Client: The target is an RNase A-like domain-containing protein from Acetobacter.

Target sequence: MEAGKEIDLEPLNHLGAGGYVLSNHVALTDERIAYRFTVEKRPAVSCFASAKEAEDVIGRVLHENGHKIDHWLKTARKGAKLEVEGRVSEEGAFIVRATDRERRRARSIQIVIVNEVLNGLVYYIHTFRLY

Starting antibody Fv: VH: EVQLVQSGAEVKKPGESLKISCKGSGYNSGNDDIGWVRQMPGKGLEWMGFIHLKKGNANYAPSFQGQVTISADKSISTAYLQWSSLKASDTAMYYCARGLEDGNDWDFGSWGQGTLVTVSS VL: DIQMTQSPSSLSASVGDRVTITCRASQSVSLELAWYQQKPGKAPKLLIYAFSTLQSGVPSRFSGSGSGTDFTLTISSLQPEDFATYYCQQNEYLPFTFGQGTKVEIK

Folding the sequences together gives this model.
């Protein structure tokens, strides 16, 4: 990992569409979760209990993959995507299923990032999924 | 380790009822969803729906809603697929499947051996 | 419902060839794309989930890539046991849908 090279994940404000991570995954109300099941037809929703929990988990996983990301930034074309993954042990990272509405603790996360400058960052988070 | 064992092949006439089963075995008592998949002769795979074994909640693909009943008996870790009145077009192989423990519940890592249902006059 | 379209519908290849099968979703399915292998008379077998994660026990010659609407299954060096039909499936939205399948025949 290159020393001192960190990505500010403040946060989640920058999926390019402004707040999708927050409105879709962070501190969701029961009403919002129900909307995702019934209107968006999601079979499950990846959830973080708070923005801080999301920032902590995603930031840690990106940091743990720093060498891979740094290499990719040097070699990939603009607009290219990179998949990184990491383990998750935080209880504030969980999955809710449409069938039982029960919280299931996540064990891993997969994050896709895009080699495109957004909000002063050299790449941005395209999407993620908890497992 | 979980295995899915399905009931045996069936030969039926149009209009008859049928209930086929899928029993989970191993150390898991069936807290996961069981999905049902149809494969008509010479055709691809079609997802029919799934059921939460413990809660009994079923979800159906729209084309199968009202055409079959998916049910469960959690006390024996068994899911069922049931027709009240079979049609010749119900002739197919029917699989049950269960999701990965480490993936999402709908990445089907375990499959039953299949139940061939033949409906002919 | 999200339509999943595979290309090609069938192909013939020799042992050792690199084989590529594509799957296109009618709208984005994000990361939730799985690949299954089915041999005649057998249940499907999961190869890849979450578009690129290899299932335990699956040979490393299999790989998945893509995201959103366009996904690819690659077999880097085709083996005789890879003669099968391959299906993609999305599980991002209900109802879950399979592609129509790609039959791989060994020359």
């Amino acid at each position: 990992m290159e020393a001192g090279k960190e990505i500010d994940l403040e946060p989640l404000n920058h999926l390019g569409a402004g707040g999708y991570v927050l409105s879709n995954h962070v501190a969701l109300t029961d009403e919002r979760i129900a909307y995702r099941f019934t209107v968006e037809k999601r079979p499950a929703v990846s959830c973080f209990a708070s923005a801080k929990e999301a920032e902590d988990v995603i930031g840690r996983v990106l940091h743990e993959n720093g060498h891979k990301i740094d290499h990719w930034l040097k070699t990939a074309r603009k607009g290219a995507k990179l998949e990184v993954e990491g383990r998750v042990s935080e209880e504030g990272a969980f999955i809710v299923r449409a069938t039982d509405r029960e919280r299931r603790r996540a064990r891993s996360i997969q994050i896709v990032i895009v080699n495109e400058v957004l909000n002063g960052l050299v790449y941005y988070i395209h999407t993620f999924r908890l497992y | 380790e979980v295995q899915l064992v399905q009931s045996g092949a069936e030969v039926k006439k149009p209009g008859e009822s049928l209930k086929i089963s899928c029993k989970g075995s191993g150390y898991n008592s069936g807290n996961d969803d069981i999905g049902w998949v149809r494969q008509m002769p010479g055709k691809g795979l079609e997802w029919m729906g799934f059921i939460h074994l413990k809660k009994g909640n079923a979800n159906y693909a729209p084309s199968f809603q009202g055409q079959v009943t998916i049910s469960a008996d959690k006390s024996i870790s068994t899911a069922y697929l049931q027709w009240s009145s079979l049609k010749a077009s119900d002739t197919a192989m029917y699989y049950c499947a269960r999701g990965l423990e480490d993936g999402n519940d709908w990445d089907f890592g375990s499959w039953g051996q299949g139940t061939l249902v033949t409906v002919s006059s | 419902d999200i339509q999943m379209t595979q290309s090609p519908s069938s192909l013939s290849a020799s042992v050792g060839d690199r084989v590529t099968i594509t799957c296109r979703a009618s709208q984005s399915v994000s990361l939730e794309l799985a690949w299954y292998q089915q041999k005649p008379g057998k249940a499907p077998k999961l190869l890849i989930y979450a578009f690129s994660t290899l299932q335990s026990g699956v040979p490393s010659r299999f790989s998945g890539s893509g995201s959103g609407t366009d996904f690819t299954l690659t077999i880097s060096s085709l083996q005789p046991e890879d003669f099968a039909t391959y299906y993609c499936q999305q599980n991002e939205y209900l109802p879950f849908t399979f592609g129509q399948g790609t039959k791989v025949e060994i020359k």

Consultant: Every structure and binding outcome here is computed, not measured.

Client: With each chain numbered sequentially, evaluate heavy N57->F: better binder, worse binder, or equivalent?

Consultant: A worse binder, by prediction. The change puts an aromatic ring in place of a small amide in CDR-H2. Neither the starting design nor this candidate can be placed reliably on the target, so no contact explains the drop. The starting design remains the reference, meaning the best design so far.

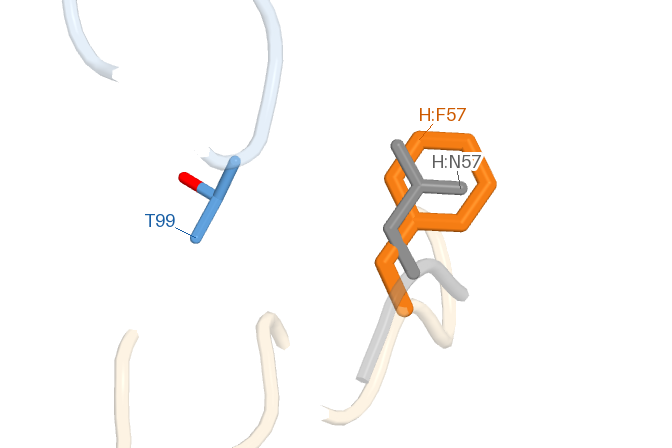
Heavy N57->F, with the old side chain in gray, the new one in orange and target T99 in blue. These views use one predicted model apiece and draw its polar contacts as dashes; some don't hold up in repeat predictions, and the text doesn't count them.

Client: Is the version with heavy D33->E, light S30->R and light L31->Y a better binder than the reference?

Consultant: No, it is predicted to be a poorer one. The acid in CDR-H1 grows longer, while CDR-L1 takes on a positive charge and a bulky ring. The binding geometry is uncertain before and after, and the loss cannot be assigned to any single change.

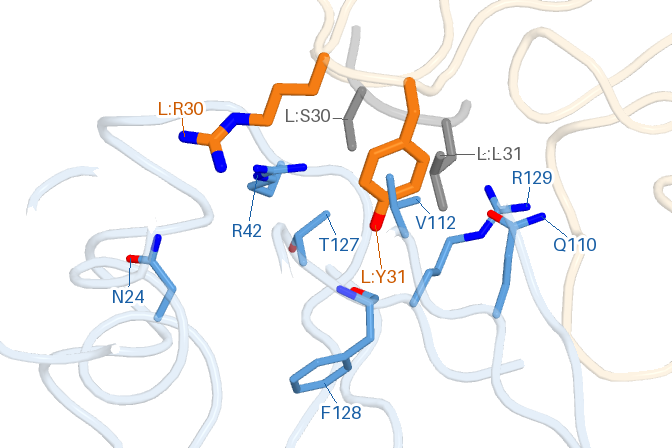
Light L31->Y and S30->R, with target residues including R42, Q110, V112, T127 and R129.

Client: How would heavy H52->F, light F51->L and light Y93->T alter engagement with the target?

Consultant: They leave predicted engagement about the same. CDR-H2 trades a polar ring for a nonpolar one, and CDR-L2 and CDR-L3 each give up an aromatic side chain. There is still no dependable pose, and the changes could be individually neutral or could offset one another. None is kept.

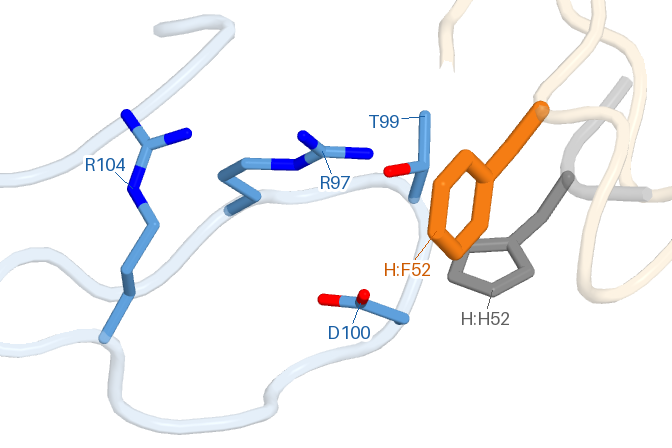
Heavy H52->F, with target R97, T99, D100 and R104.

Client: Evaluate heavy F50->Y with light L31->T and light F51->S: better, worse, or equivalent?

Consultant: Worse, as modelled. Each change introduces a hydroxyl, in CDR-H2, CDR-L1 and CDR-L2 respectively, and those on the light chain also remove hydrophobic bulk. Losing nonpolar surface may be the cost, but with no settled pose that is only a guess.

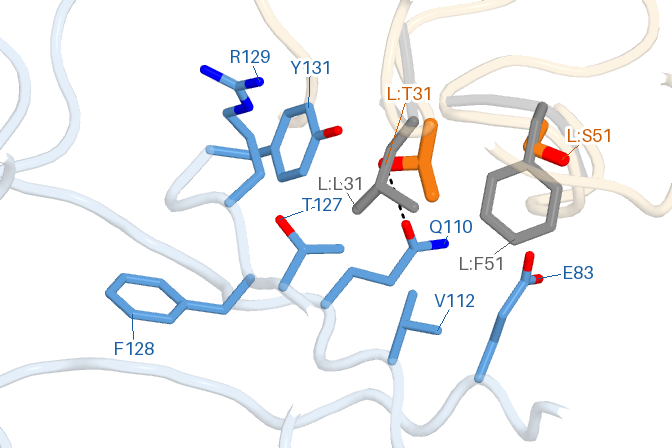
Light L31->T and F51->S, with target residues including E83, Q110, V112 and R129.

Client: Does the heavy N57->L candidate bind better than the reference?

Consultant: No, they are predicted to be on par. This candidate can be placed on the target, but its CDR-H2 leucine only grazes target T99. Such a glancing contact probably buries too little surface to matter, and the starting design stays as the reference.

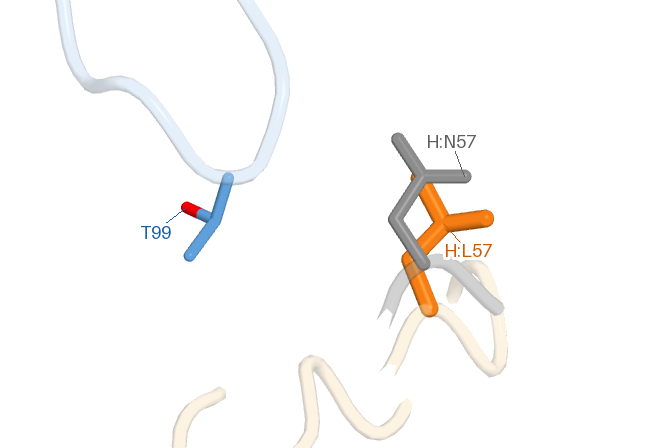
Heavy N57->L, with target T99.

Client: What would heavy L53->I, heavy A58->T and light F96->L do to engagement?

Consultant: They are expected to weaken it. CDR-H2 gains side chains that branch close to the backbone, and CDR-L3 loses an aromatic ring. Either could disturb loop shape or packing, but neither design has a trustworthy pose to show a cause.

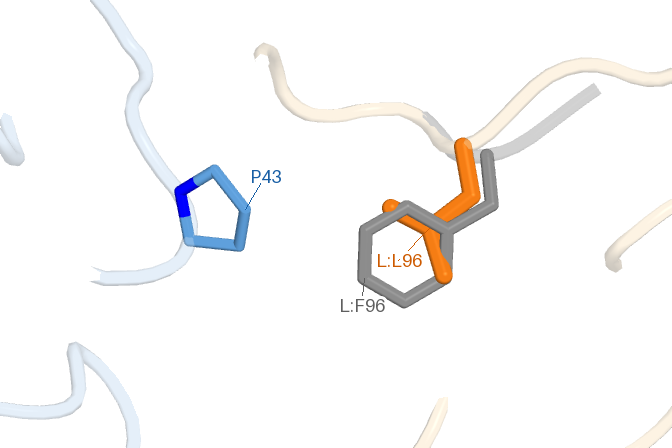
Light F96->L, with target P43.

Client: Evaluate heavy D33->L: better binder, worse binder, or equivalent?

Consultant: A worse binder in the prediction. Leucine has roughly the branched shape of aspartate without its charge, so this CDR-H1 position may prefer an acid. The contacts are too uncertain to confirm that.

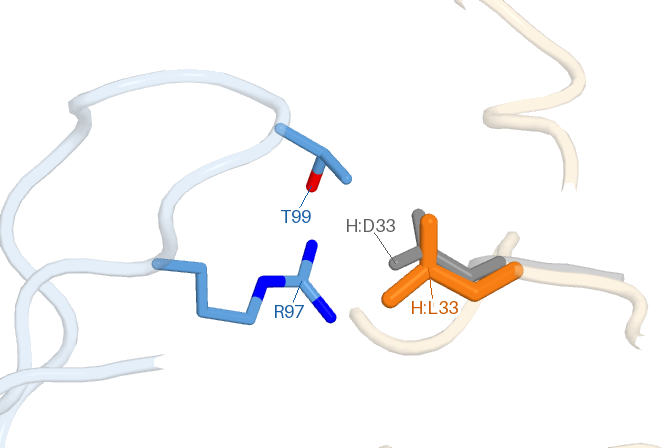
Heavy D33->L, with target R97 and T99.

Client: Is heavy D33->E, on its own, better than the reference?

Consultant: No, it is also computed to bind more poorly, again without a reliable pose. Glutamate keeps the charge but reaches one carbon farther. Together with the leucine result, this suggests that both the charge and the short length of aspartate matter.

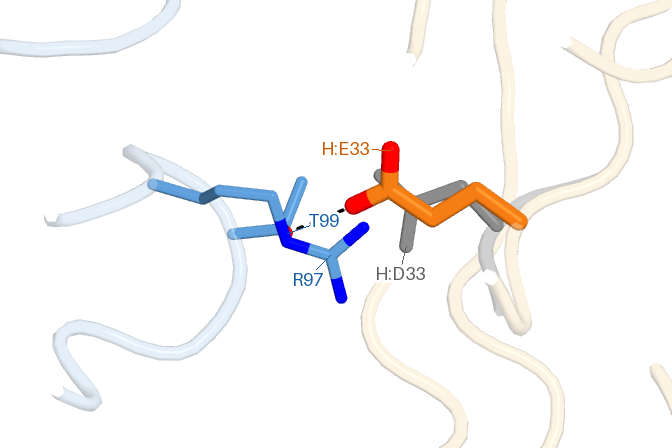
Heavy D33->E, with target R97 and T99.

Client: How would heavy D105->P affect engagement?

Consultant: It strengthens predicted engagement, and this candidate becomes the reference. Where the starting design has no clear placement, this one settles on the target with its CDR-H3 proline resting against target R97. Proline restricts the backbone and offers a small nonpolar ring, so it may hold the loop in a shape suited to binding. Removing the aspartate's charge could also contribute.

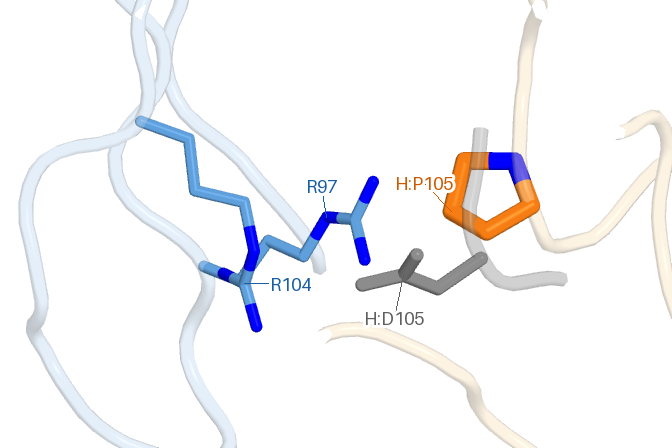
Heavy D105->P, with target R97 and R104.

Client: On that background, evaluate heavy H52->Y, heavy G103->R and light Y93->S: better, worse, or equivalent?

Consultant: Better, by prediction, and all three are carried forward. In CDR-H2, heavy H52 hydrogen-bonds to target D100 and R104 and lies against D100. The tyrosine keeps the bond to target R104 and leans on target R97 instead. In CDR-H3, heavy G103 merely brushes target Y131, whereas the arginine forms a salt bridge with target E85.

In CDR-L3, light Y93 sits against target E40 and R42 and hydrogen-bonds to the latter. The smaller serine bonds to the backbone of target E40 and contacts target K41.

Other residues adjust too. Heavy D33 gains a salt bridge with target R97, while heavy P105 loses its contact there. Light E92 now meets target R42 through packing and a backbone hydrogen bond. Better charge pairing is a plausible reason for the gain, but the changes arrive together, so none can take the credit alone.

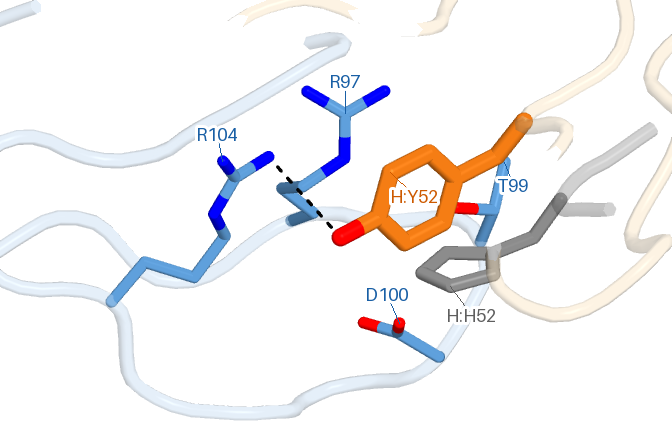
Heavy H52->Y, with target R97, T99, D100 and R104.

Client: Is the heavy R103->V version a better binder than this new reference?

Consultant: No, it is predicted to be far poorer. Valine cannot replace the arginine's salt bridge with target E85, and the whole binder loses its well-defined pose. The bridge looks important, though it may not be the whole story, since an earlier reference finds a pose with glycine here. A branched side chain might also fit this loop badly.

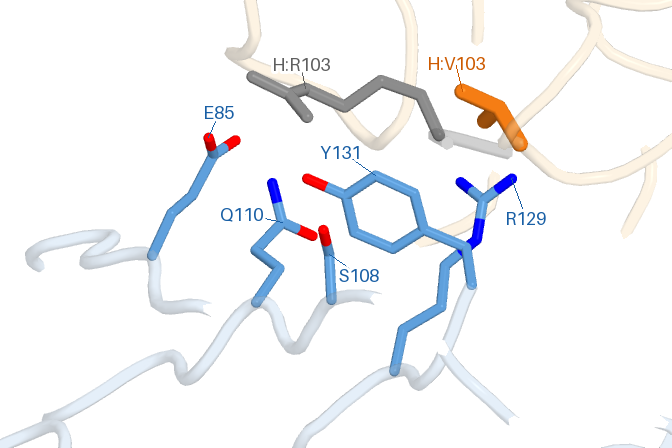
Heavy R103->V, with target E85, S108, Q110, R129 and Y131.

Client: How would heavy R103->D change engagement?

Consultant: It weakens modelled engagement greatly. The bridge to target E85 is lost and the placement again becomes uncertain. If the binder stayed where it was, aspartate would bring a negative charge toward that glutamate, which is likely unfavorable. The arginine stays.

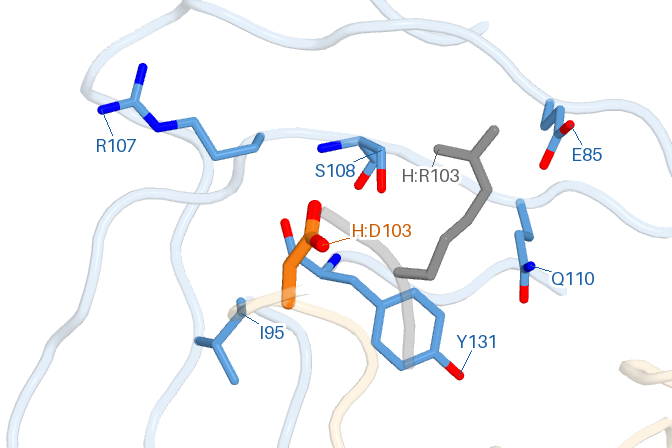
Heavy R103->D laid onto the reference's pose, with target residues including E85, R107, S108 and Y131.

Client: Evaluate light S30->E: better binder, worse binder, or equivalent?

Consultant: A better binder, as computed, and it becomes the reference. The CDR-L1 serine only skims target T127 and R129, while the glutamate hydrogen-bonds to target H126. Its neighbor, light L31, also gains packing against target Q110. The longer side chain seems to reach a partner that serine cannot. Its charge may suit the nearby target R129 as well, although no salt bridge between them is predicted.

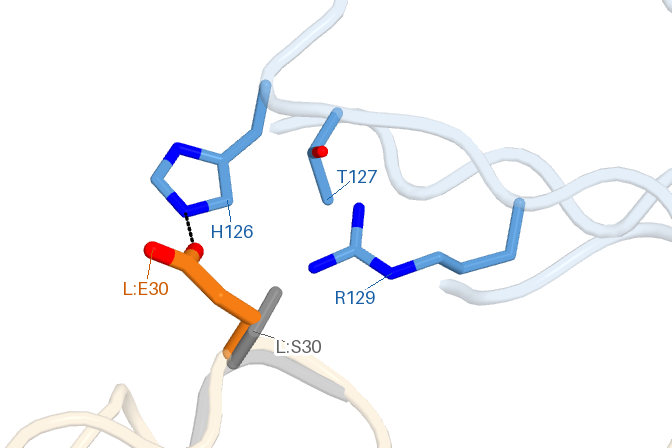
Light S30->E, with target H126, T127 and R129.

Client: Does the candidate with heavy N57->S, heavy W106->K and light L94->F bind better than the reference?

Consultant: No, it is expected to bind far more poorly, and it has no dependable pose. In the reference, heavy N57 in CDR-H2 touches target T99, and heavy W106 in CDR-H3 nestles among target P43, A44, R97 and Y131. Light L94 in CDR-L3 lies against target P43 and makes a backbone-to-backbone hydrogen bond with target K41.

The lysine is a natural suspect, because it removes a broad ring and puts a positive charge near target R97. But serine could lose the contact with target T99, and phenylalanine could crowd target P43, so the cause stays open. None of these changes is kept.

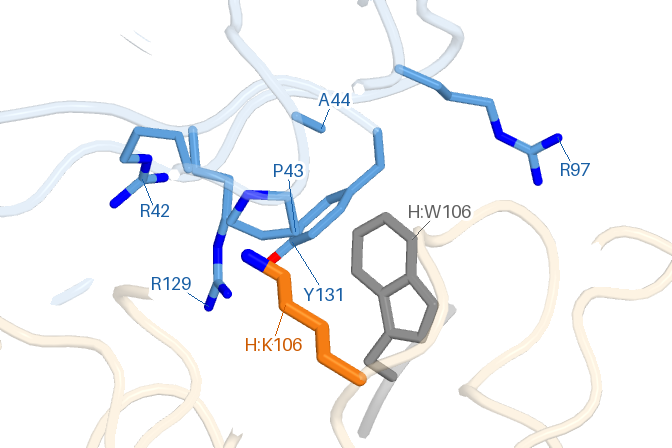
Heavy W106->K, with target R42, P43, A44, R97, R129 and Y131.

Client: Which design is best overall?

Consultant: The one carrying heavy H52->Y, G103->R and D105->P with light S30->E and Y93->S. It is predicted to bind far better than the starting design, with a confidently modelled interface.

Final design: VH: EVQLVQSGAEVKKPGESLKISCKGSGYNSGNDDIGWVRQMPGKGLEWMGFIYLKKGNANYAPSFQGQVTISADKSISTAYLQWSSLKASDTAMYYCARGLEDRNPWDFGSWGQGTLVTVSS VL: DIQMTQSPSSLSASVGDRVTITCRASQSVELELAWYQQKPGKAPKLLIYAFSTLQSGVPSRFSGSGSGTDFTLTISSLQPEDFATYYCQQNESLPFTFGQGTKVEIK

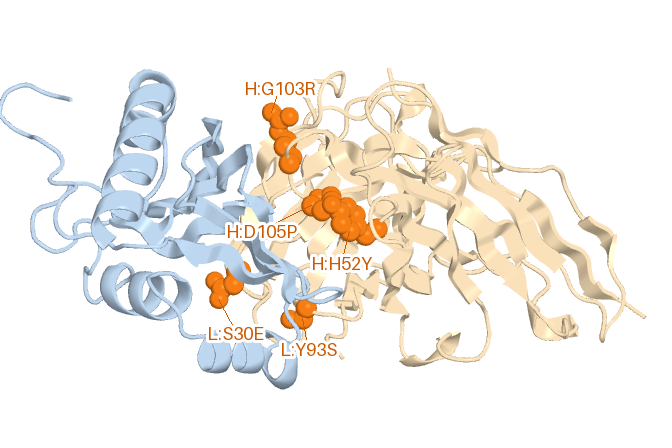
The whole final complex, with the target in pale blue, the binder in pale orange and the side chains that differ from the start as orange spheres.

Client: What does this target want from a binder?

Consultant: The predictions favor charges matched to each patch of a mixed surface. Acids meet the target's arginines: heavy D33 pairs with target R97, heavy D102 with target R107, and light E92 with target R42 and R129. Bases meet its glutamates, with heavy R103 at target E85 and heavy K55 at target E102.

They also favor aromatic and nonpolar packing among those charges. Heavy W106, light L94 and light F96 gather around target P43, heavy Y52 lies on target R97, and heavy F50 on target T99. Light L31 and light F51 cover target V112, while heavy P105 ends up against target Y131. Polar side chains add hydrogen bonds, from light E30 to target H126, heavy N104 and light E32 to target Y131, light Y49 to target E85, and light T53 to target E83.

The clearest support comes from single changes, which favor proline at heavy 105, arginine at heavy 103, aspartate at heavy 33 and glutamate at light 30. The predictions argue against valine or aspartate at heavy 103, leucine or glutamate at heavy 33, and phenylalanine at heavy 57. More tentatively, since the evidence comes from combined changes, they favor keeping the rings of heavy W106 and light F96.